Substitutions in an antibody Fv against HspR from Microbacterium oxydans

Target, the putative heat shock protein HspR, possibly one domain of it: MDSSAHTRPVYTMSIAAELLNLPPATLRLYERKGLIDPARTEGGTRRYSAEDIDRMRRIAELQTDGVNLTGIGHVMGLQDENAELRASLDRHEPR
Starting binder, VH then VL: VH: EVKLDETGGGLVQPGRPMKLSCVASGFTVSEYWINWVRQSPEKGLEWVAQIQQGDDGPETYYSDSVKGRFTISRDDSKSSVYLQMNNLRAEDMGIYYCTSNINFSIYWGQGTLVTVSA VL: DVVMTQTPLSLPVSLGDQASISCRSSQSLQRIYGKASLHWYLQKPGQSPKLLIYKVSNRASGVPDRFSGSGSGTDFTLKISRVEAEDLGVYFCSQGTFLPITFGGGTKLEIK

All structures and binding effects in these notes are computed, not measured. Residues of the binder carry the prefix H: or L: and are numbered sequentially along each chain; residues without a prefix belong to the target.

The site combines helical residues, among them Ala25, Leu29, Arg32, Arg57, Arg58, Glu61, Gln63, Thr64 and Asp65, with loop residues Asn21, Pro23, Gly66, Val67 and Asn68. In the starting model the heavy chain covers the 63-69 stretch with H:Trp33, H:Gln53 and CDR-H3, while H:Glu59 pairs with Arg32. The light chain sets L:Arg31 and L:Lys55 against the acidic Glu61 and Asp65. This starting binder is the first baseline, and each mutant is built on the baseline of the moment.

The first mutant is L:p.Arg31Tyr/L:p.Thr97Ser. In CDR-L1, L:Arg31 forms salt bridges with Glu61 and Asp65 and hydrogen-bonds to the backbone of Glu61; L:Thr97, in CDR-L3, has no steady contact. Carrying both substitutions, the binder is predicted to be impaired in binding relative to the baseline, which stays. Neither new side chain is placed reliably. Tyrosine has no positive charge to offer the two acids, which probably contributes.

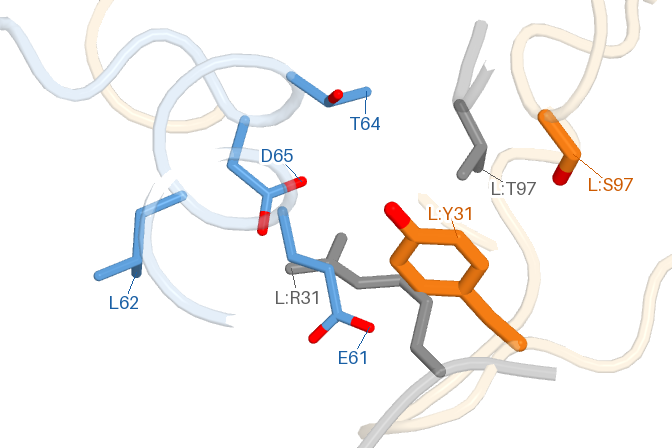
L:p.Arg31Tyr beside Glu61, Leu62, Thr64 and Asp65, with the old side chain gray, the new one orange and the target blue. Only one of the repeated predictions is pictured each time, with dashes for its possible hydrogen bonds; the discussion ignores those that don't recur across predictions.

Next is H:p.Asn101Phe, in CDR-H3, where the asparagine side chain hydrogen-bonds to the backbone of Thr64. Predicted affinity annotation (H:p.Asn101Phe): a large decline from the baseline, which is kept. The position of H:Phe101 is uncertain in the model. Phenylalanine is bulkier and cannot make the side-chain hydrogen bond, a likely reason for the loss.

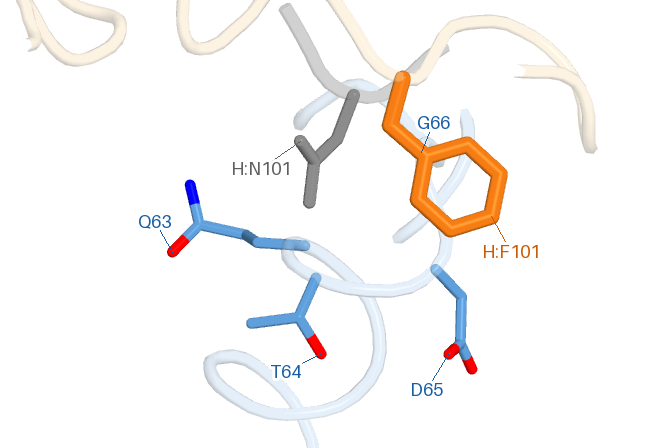
H:p.Asn101Phe near Gln63, Thr64, Asp65 and Gly66.

H:p.Tyr32Arg/H:p.Asn101Gly changes CDR-H1 and CDR-H3 together. H:Tyr32 lies against Gly66 and Asn68, and H:Asn101 holds the Thr64 backbone. Against the baseline, the pair likely loses on binding, and by a wide margin; the baseline stands. The new contacts cannot be read with confidence. Glycine has no side chain to replace the asparagine's hydrogen bond, which may explain part of the drop, but the share due to H:Arg32 is unresolved.

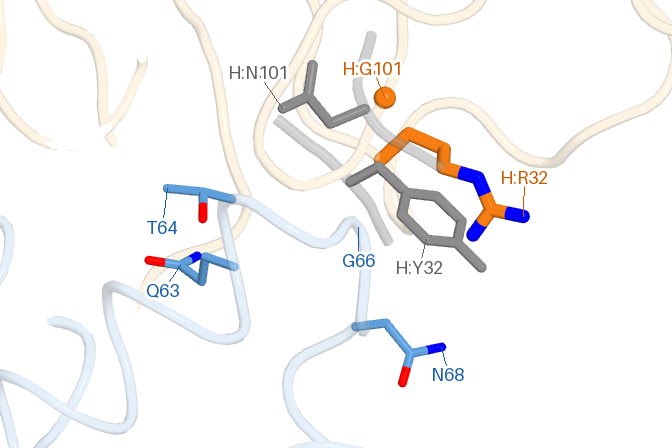
H:p.Tyr32Arg/H:p.Asn101Gly laid onto the earlier design's pose, with Gln63, Thr64, Gly66 and Asn68.

The mutant H:p.Trp33Pro/H:p.Gln53Asp alters two neighbors in the site. H:Trp33, in CDR-H1, covers Gln63 and Thr64; H:Gln53, in CDR-H2, packs against Leu69 and hydrogen-bonds to its backbone. Upon this double substitution, the complex with the target is predicted to form less readily, so the baseline does not change. Neither replacement settles into a dependable position. The mutant gives up a large aromatic surface and also gains a negative charge, and either could be the cause.

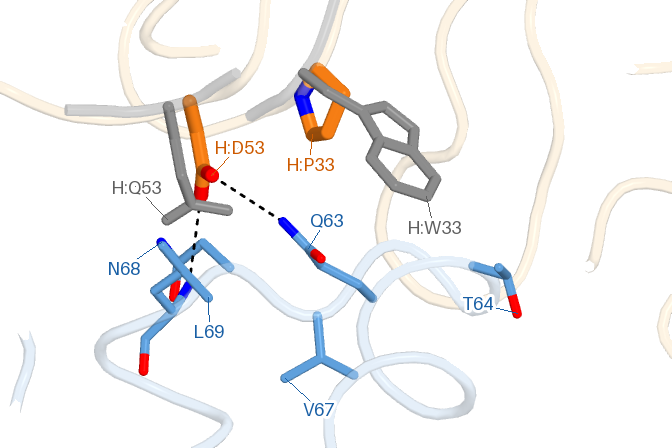
H:p.Trp33Pro/H:p.Gln53Asp near Gln63, Thr64, Val67, Asn68 and Leu69.

H:p.Trp33Thr takes the CDR-H1 tryptophan alone, again removing the residue that covers Gln63 and Thr64. The mutant should bind the target less avidly than the baseline, by prediction, and is not carried forward. H:Thr33 has no clearly modelled contacts. Threonine is much smaller and not aromatic, so it probably covers less of this surface.

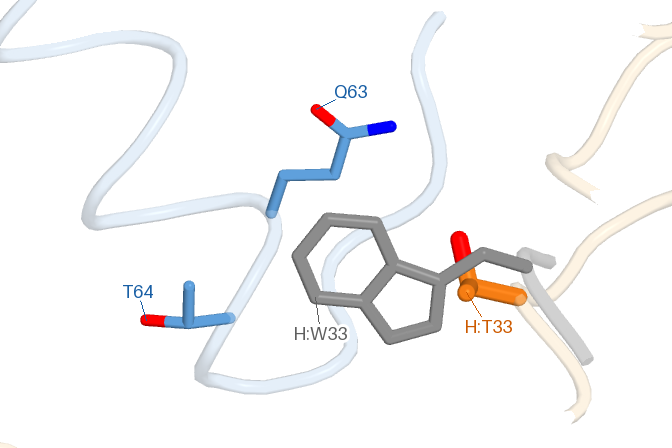
H:p.Trp33Thr beside Gln63 and Thr64.

L:p.Ile32Glu is a CDR-L1 substitution. L:Ile32 rests on Arg57, and its backbone hydrogen-bonds to Glu61. Note on L:p.Ile32Glu: predicted binding stays put, and so does the baseline. L:Glu32 keeps the backbone bond and shifts its packing to Arg58. An acidic side chain near basic arginines is a reasonable exchange for the lost greasy one.

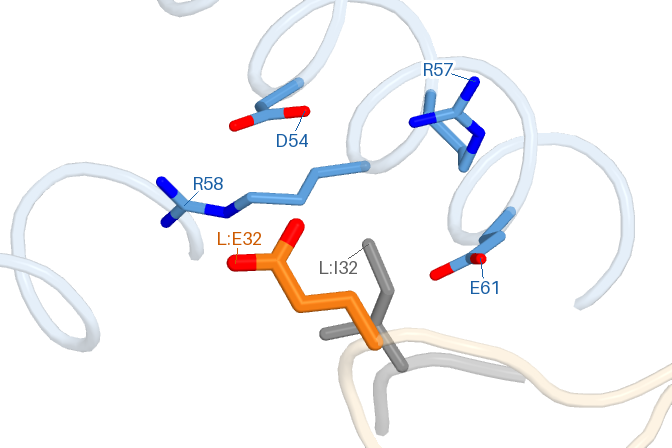
L:p.Ile32Glu near Asp54, Arg57, Arg58 and Glu61.

L:p.Lys55His/L:p.Phe98Leu joins a CDR-L2 substitution to one in CDR-L3. L:Lys55 packs on Asp65 and forms a salt bridge with it; L:Phe98 packs on Asn21. Carrying the pair, the binder is predicted to be unchanged in binding relative to the baseline, which remains in place. L:His55 hydrogen-bonds to Asp65 and still packs there, and L:Leu98 still meets Asn21. Both contacts survive in altered form, which fits the tie.

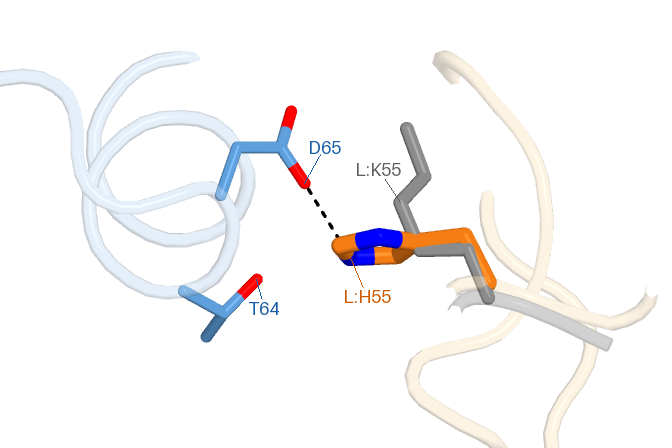
L:p.Lys55His beside Thr64 and Asp65.

H:p.Phe104Lys/L:p.Thr97Arg introduces two basic residues. In CDR-H3, H:Phe104 packs on Asp65 and pairs with it backbone to backbone; L:Thr97 has no steady contact. Predicted affinity annotation (H:p.Phe104Lys/L:p.Thr97Arg): a large decline from the baseline, which is retained. The model fixes neither new side chain. Charge alone would suggest that lysine suits Asp65, so the contacts do not explain this result.

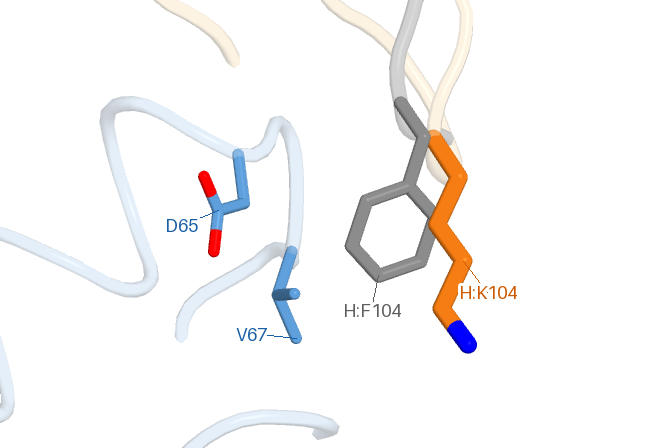
H:p.Phe104Lys beside Asp65 and Val67.

L:p.Arg31Asn/L:p.Leu99Lys returns to the arginine that pairs with Glu61 and Asp65, and adds a CDR-L3 substitution at a residue without steady contact. Against the baseline, the pair likely ties on binding, and the baseline holds. L:Asn31 keeps a hydrogen bond to Glu61, while L:Lys99 only grazes Pro23. Elsewhere, L:Lys55 gains a salt bridge with Glu61 and L:Tyr54 a hydrogen bond to Asp65. These gains may offset the lost arginine charge.

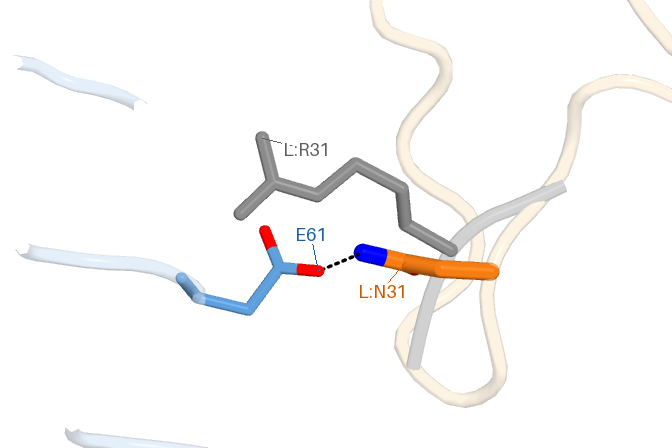
L:p.Arg31Asn beside Glu61, with the old binder laid onto the new pose.

H:p.Tyr32Arg/H:p.Ile102Asp again replaces the tyrosine that lies on Gly66 and Asn68, now together with H:Ile102 of CDR-H3, which has slight contact with Gly66. Upon this double substitution, the complex with the target is predicted to form far less readily; the baseline is kept. Neither new residue has a trustworthy placement. Both swaps put a charge where a neutral side chain stood, a plausible cost that cannot be divided between them.

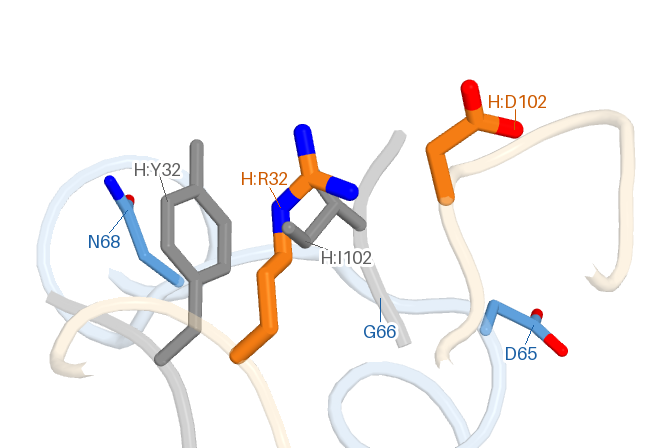
H:p.Tyr32Arg/H:p.Ile102Asp near Asp65, Gly66 and Asn68.

H:p.Trp33Pro/L:p.Phe98Gln revisits the tryptophan over Gln63 and Thr64, and the CDR-L3 phenylalanine on Asn21. The mutant should bind the target just as the baseline does, by prediction, and the baseline is unchanged. H:Pro33 retains only a marginal touch on Gln63, and L:Gln98 a similar one on Asn21. Such thinned contacts would suggest a loss, so they do not account for the tie.

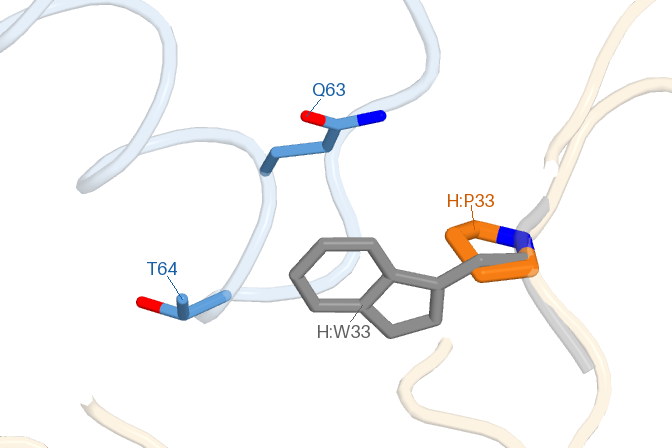
H:p.Trp33Pro beside Gln63 and Thr64.

L:p.Ile32Glu/L:p.Gly96Ala repeats the CDR-L1 glutamate, replacing the isoleucine on Arg57, and changes L:Gly96 of CDR-L3, which lightly meets Thr64. Note on L:p.Ile32Glu/L:p.Gly96Ala: predicted binding goes down, and the baseline stays. The new contacts are not resolved. Since L:p.Ile32Glu alone ties with this same baseline, the added alanine is the likelier burden, perhaps because there is little room for even a small side chain.

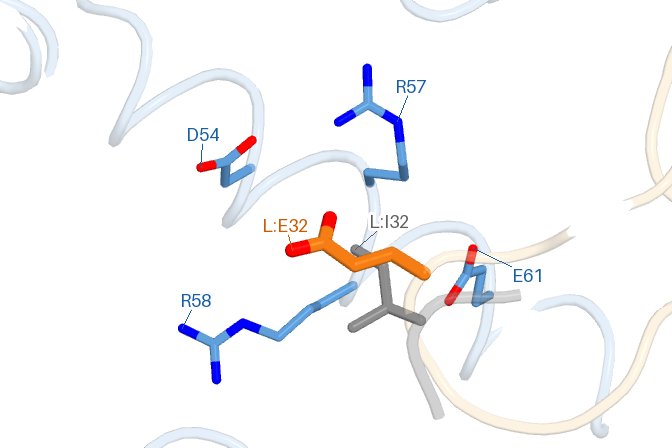
L:p.Ile32Glu near Asp54, Arg57, Arg58 and Glu61.

L:p.Tyr33Thr is a single CDR-L1 substitution at a tyrosine that packs on Arg58. Carrying it, the binder is predicted to be improved in binding relative to the old baseline, and it becomes the new one. L:Thr33 still packs on Arg58 and now hydrogen-bonds to Glu61 through both its backbone and its side chain. The small polar side chain probably suits the acidic Glu61. This comes despite losses in the heavy chain, including the H:Gln52 bond to Gln63 and the H:Glu59 packing on Ala25.

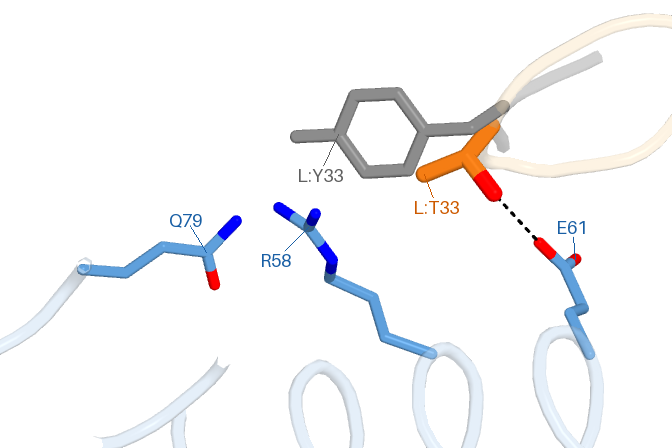
L:p.Tyr33Thr beside Arg58 and Glu61.

H:p.Glu31Pro/L:p.Arg31Gln, built on the L:Thr33 baseline, touches both CDR1 loops. H:Glu31 hydrogen-bonds to Asn68, and L:Arg31 makes its salt bridges with Glu61 and Asp65. Predicted affinity annotation (H:p.Glu31Pro/L:p.Arg31Gln): a large decline from the baseline, which stands. Neither replacement is positioned with confidence. Proline lacks the polar side chain and glutamine lacks the positive charge; both losses may matter, in unknown proportion.

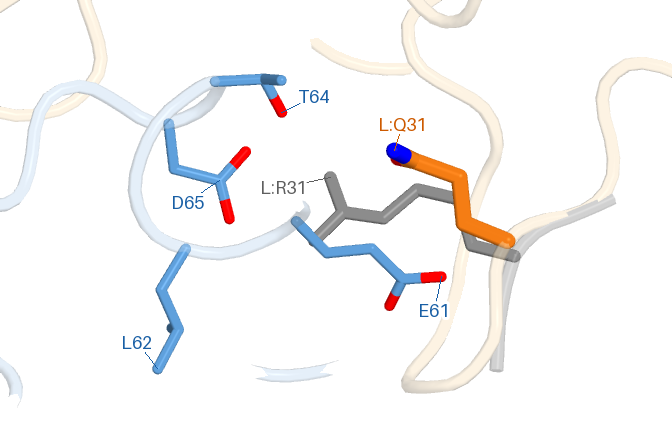
L:p.Arg31Gln laid onto the earlier design's pose, with Glu61, Leu62, Thr64 and Asp65.

H:p.Gly57Asp/H:p.Phe104Gly pairs a CDR-H2 residue that has no steady contact with the CDR-H3 phenylalanine, which now packs on Asp65 and Val67 besides its backbone pairing with Asp65. Against the baseline, the pair likely wins on binding, and it is carried forward as the new baseline. H:Gly104 keeps the backbone pairing, and H:Asp57 still touches nothing steadily. H:Gln52 regains its bond to Gln63, and H:Gln53 now packs on Asn68. The phenylalanine side chain seems dispensable here, though the gain cannot be assigned to either substitution.

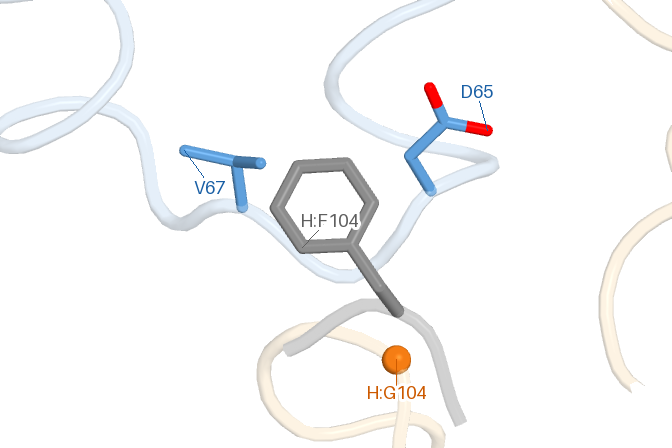
H:p.Phe104Gly beside Asp65 and Val67.

L:p.Ile32Leu/L:p.Phe98Tyr changes the CDR-L1 residue on Arg57, whose backbone bonds to Glu61, and the CDR-L3 residue that now lightly meets Asn21. Upon this double substitution, the complex with the target is predicted to form more readily, and the mutant becomes the baseline. L:Leu32 and L:Tyr98 keep the contacts of their predecessors. H:Gln53 gains hydrogen bonds to Gln63 and to the backbone of Val67, while L:Thr33 loses its packing on Arg58 and Glu61. The direct contacts hardly change, so they do not show why the pair helps.

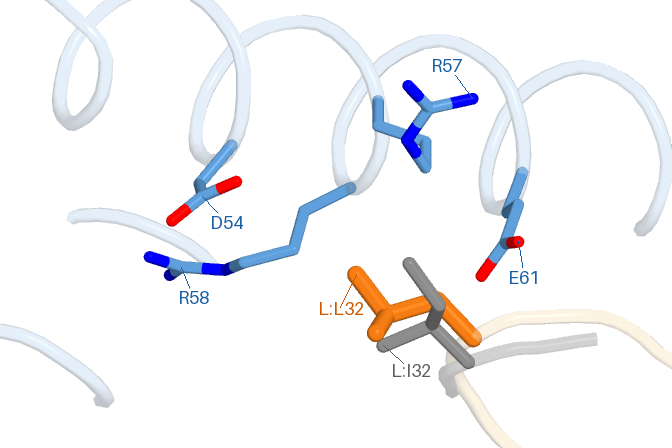
L:p.Ile32Leu near Asp54, Arg57, Arg58 and Glu61.

This last baseline is the best design overall, VH then VL: VH: EVKLDETGGGLVQPGRPMKLSCVASGFTVSEYWINWVRQSPEKGLEWVAQIQQGDDDPETYYSDSVKGRFTISRDDSKSSVYLQMNNLRAEDMGIYYCTSNINGSIYWGQGTLVTVSA VL: DVVMTQTPLSLPVSLGDQASISCRSSQSLQRLTGKASLHWYLQKPGQSPKLLIYKVSNRASGVPDRFSGSGSGTDFTLKISRVEAEDLGVYFCSQGTYLPITFGGGTKLEIK

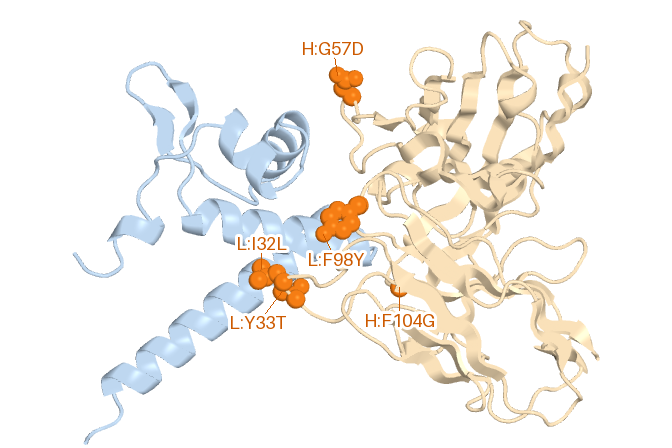
The whole final complex, target pale blue and binder pale orange, with the side chains that differ from the start as orange spheres.

It carries H:p.Gly57Asp/H:p.Phe104Gly/L:p.Ile32Leu/L:p.Tyr33Thr/L:p.Phe98Tyr and is predicted to bind far better than the starting binder, with moderate confidence in the modelled interface.

For this target, the predictions favor a light chain that answers the acidic pair Glu61 and Asp65. A basic residue at L:31 looks valuable, although asparagine ties when paired with L:p.Leu99Lys; at L:55, lysine or histidine appears to serve. A small polar threonine at L:33 is the clearest single gain. L:32 accepts isoleucine, leucine or glutamate, with its backbone bond to Glu61 kept wherever the contacts are resolved, and L:98 tolerates several side chains.

On the heavy chain, the predictions favor keeping asparagine at H:101 for the Thr64 backbone, since phenylalanine alone is costly there. An aromatic at H:33 seems useful over Gln63 and Thr64, but the tie with proline leaves doubt. H:Tyr32 and H:Glu31 are best left alone, with the caution that their replacements are tested only in pairs. H:104 appears to need its backbone pairing with Asp65 more than a large side chain. H:Gln52, H:Gln53, H:Glu59 and H:Tyr61 supply polar and packing contacts in the final model; of these only H:Gln53 is tested, and only within a pair.

What the predictions advise against is bulk at H:101 and, less certainly, a side chain at L:96, a charge at H:32 or H:102, and lysine at H:104 together with arginine at L:97.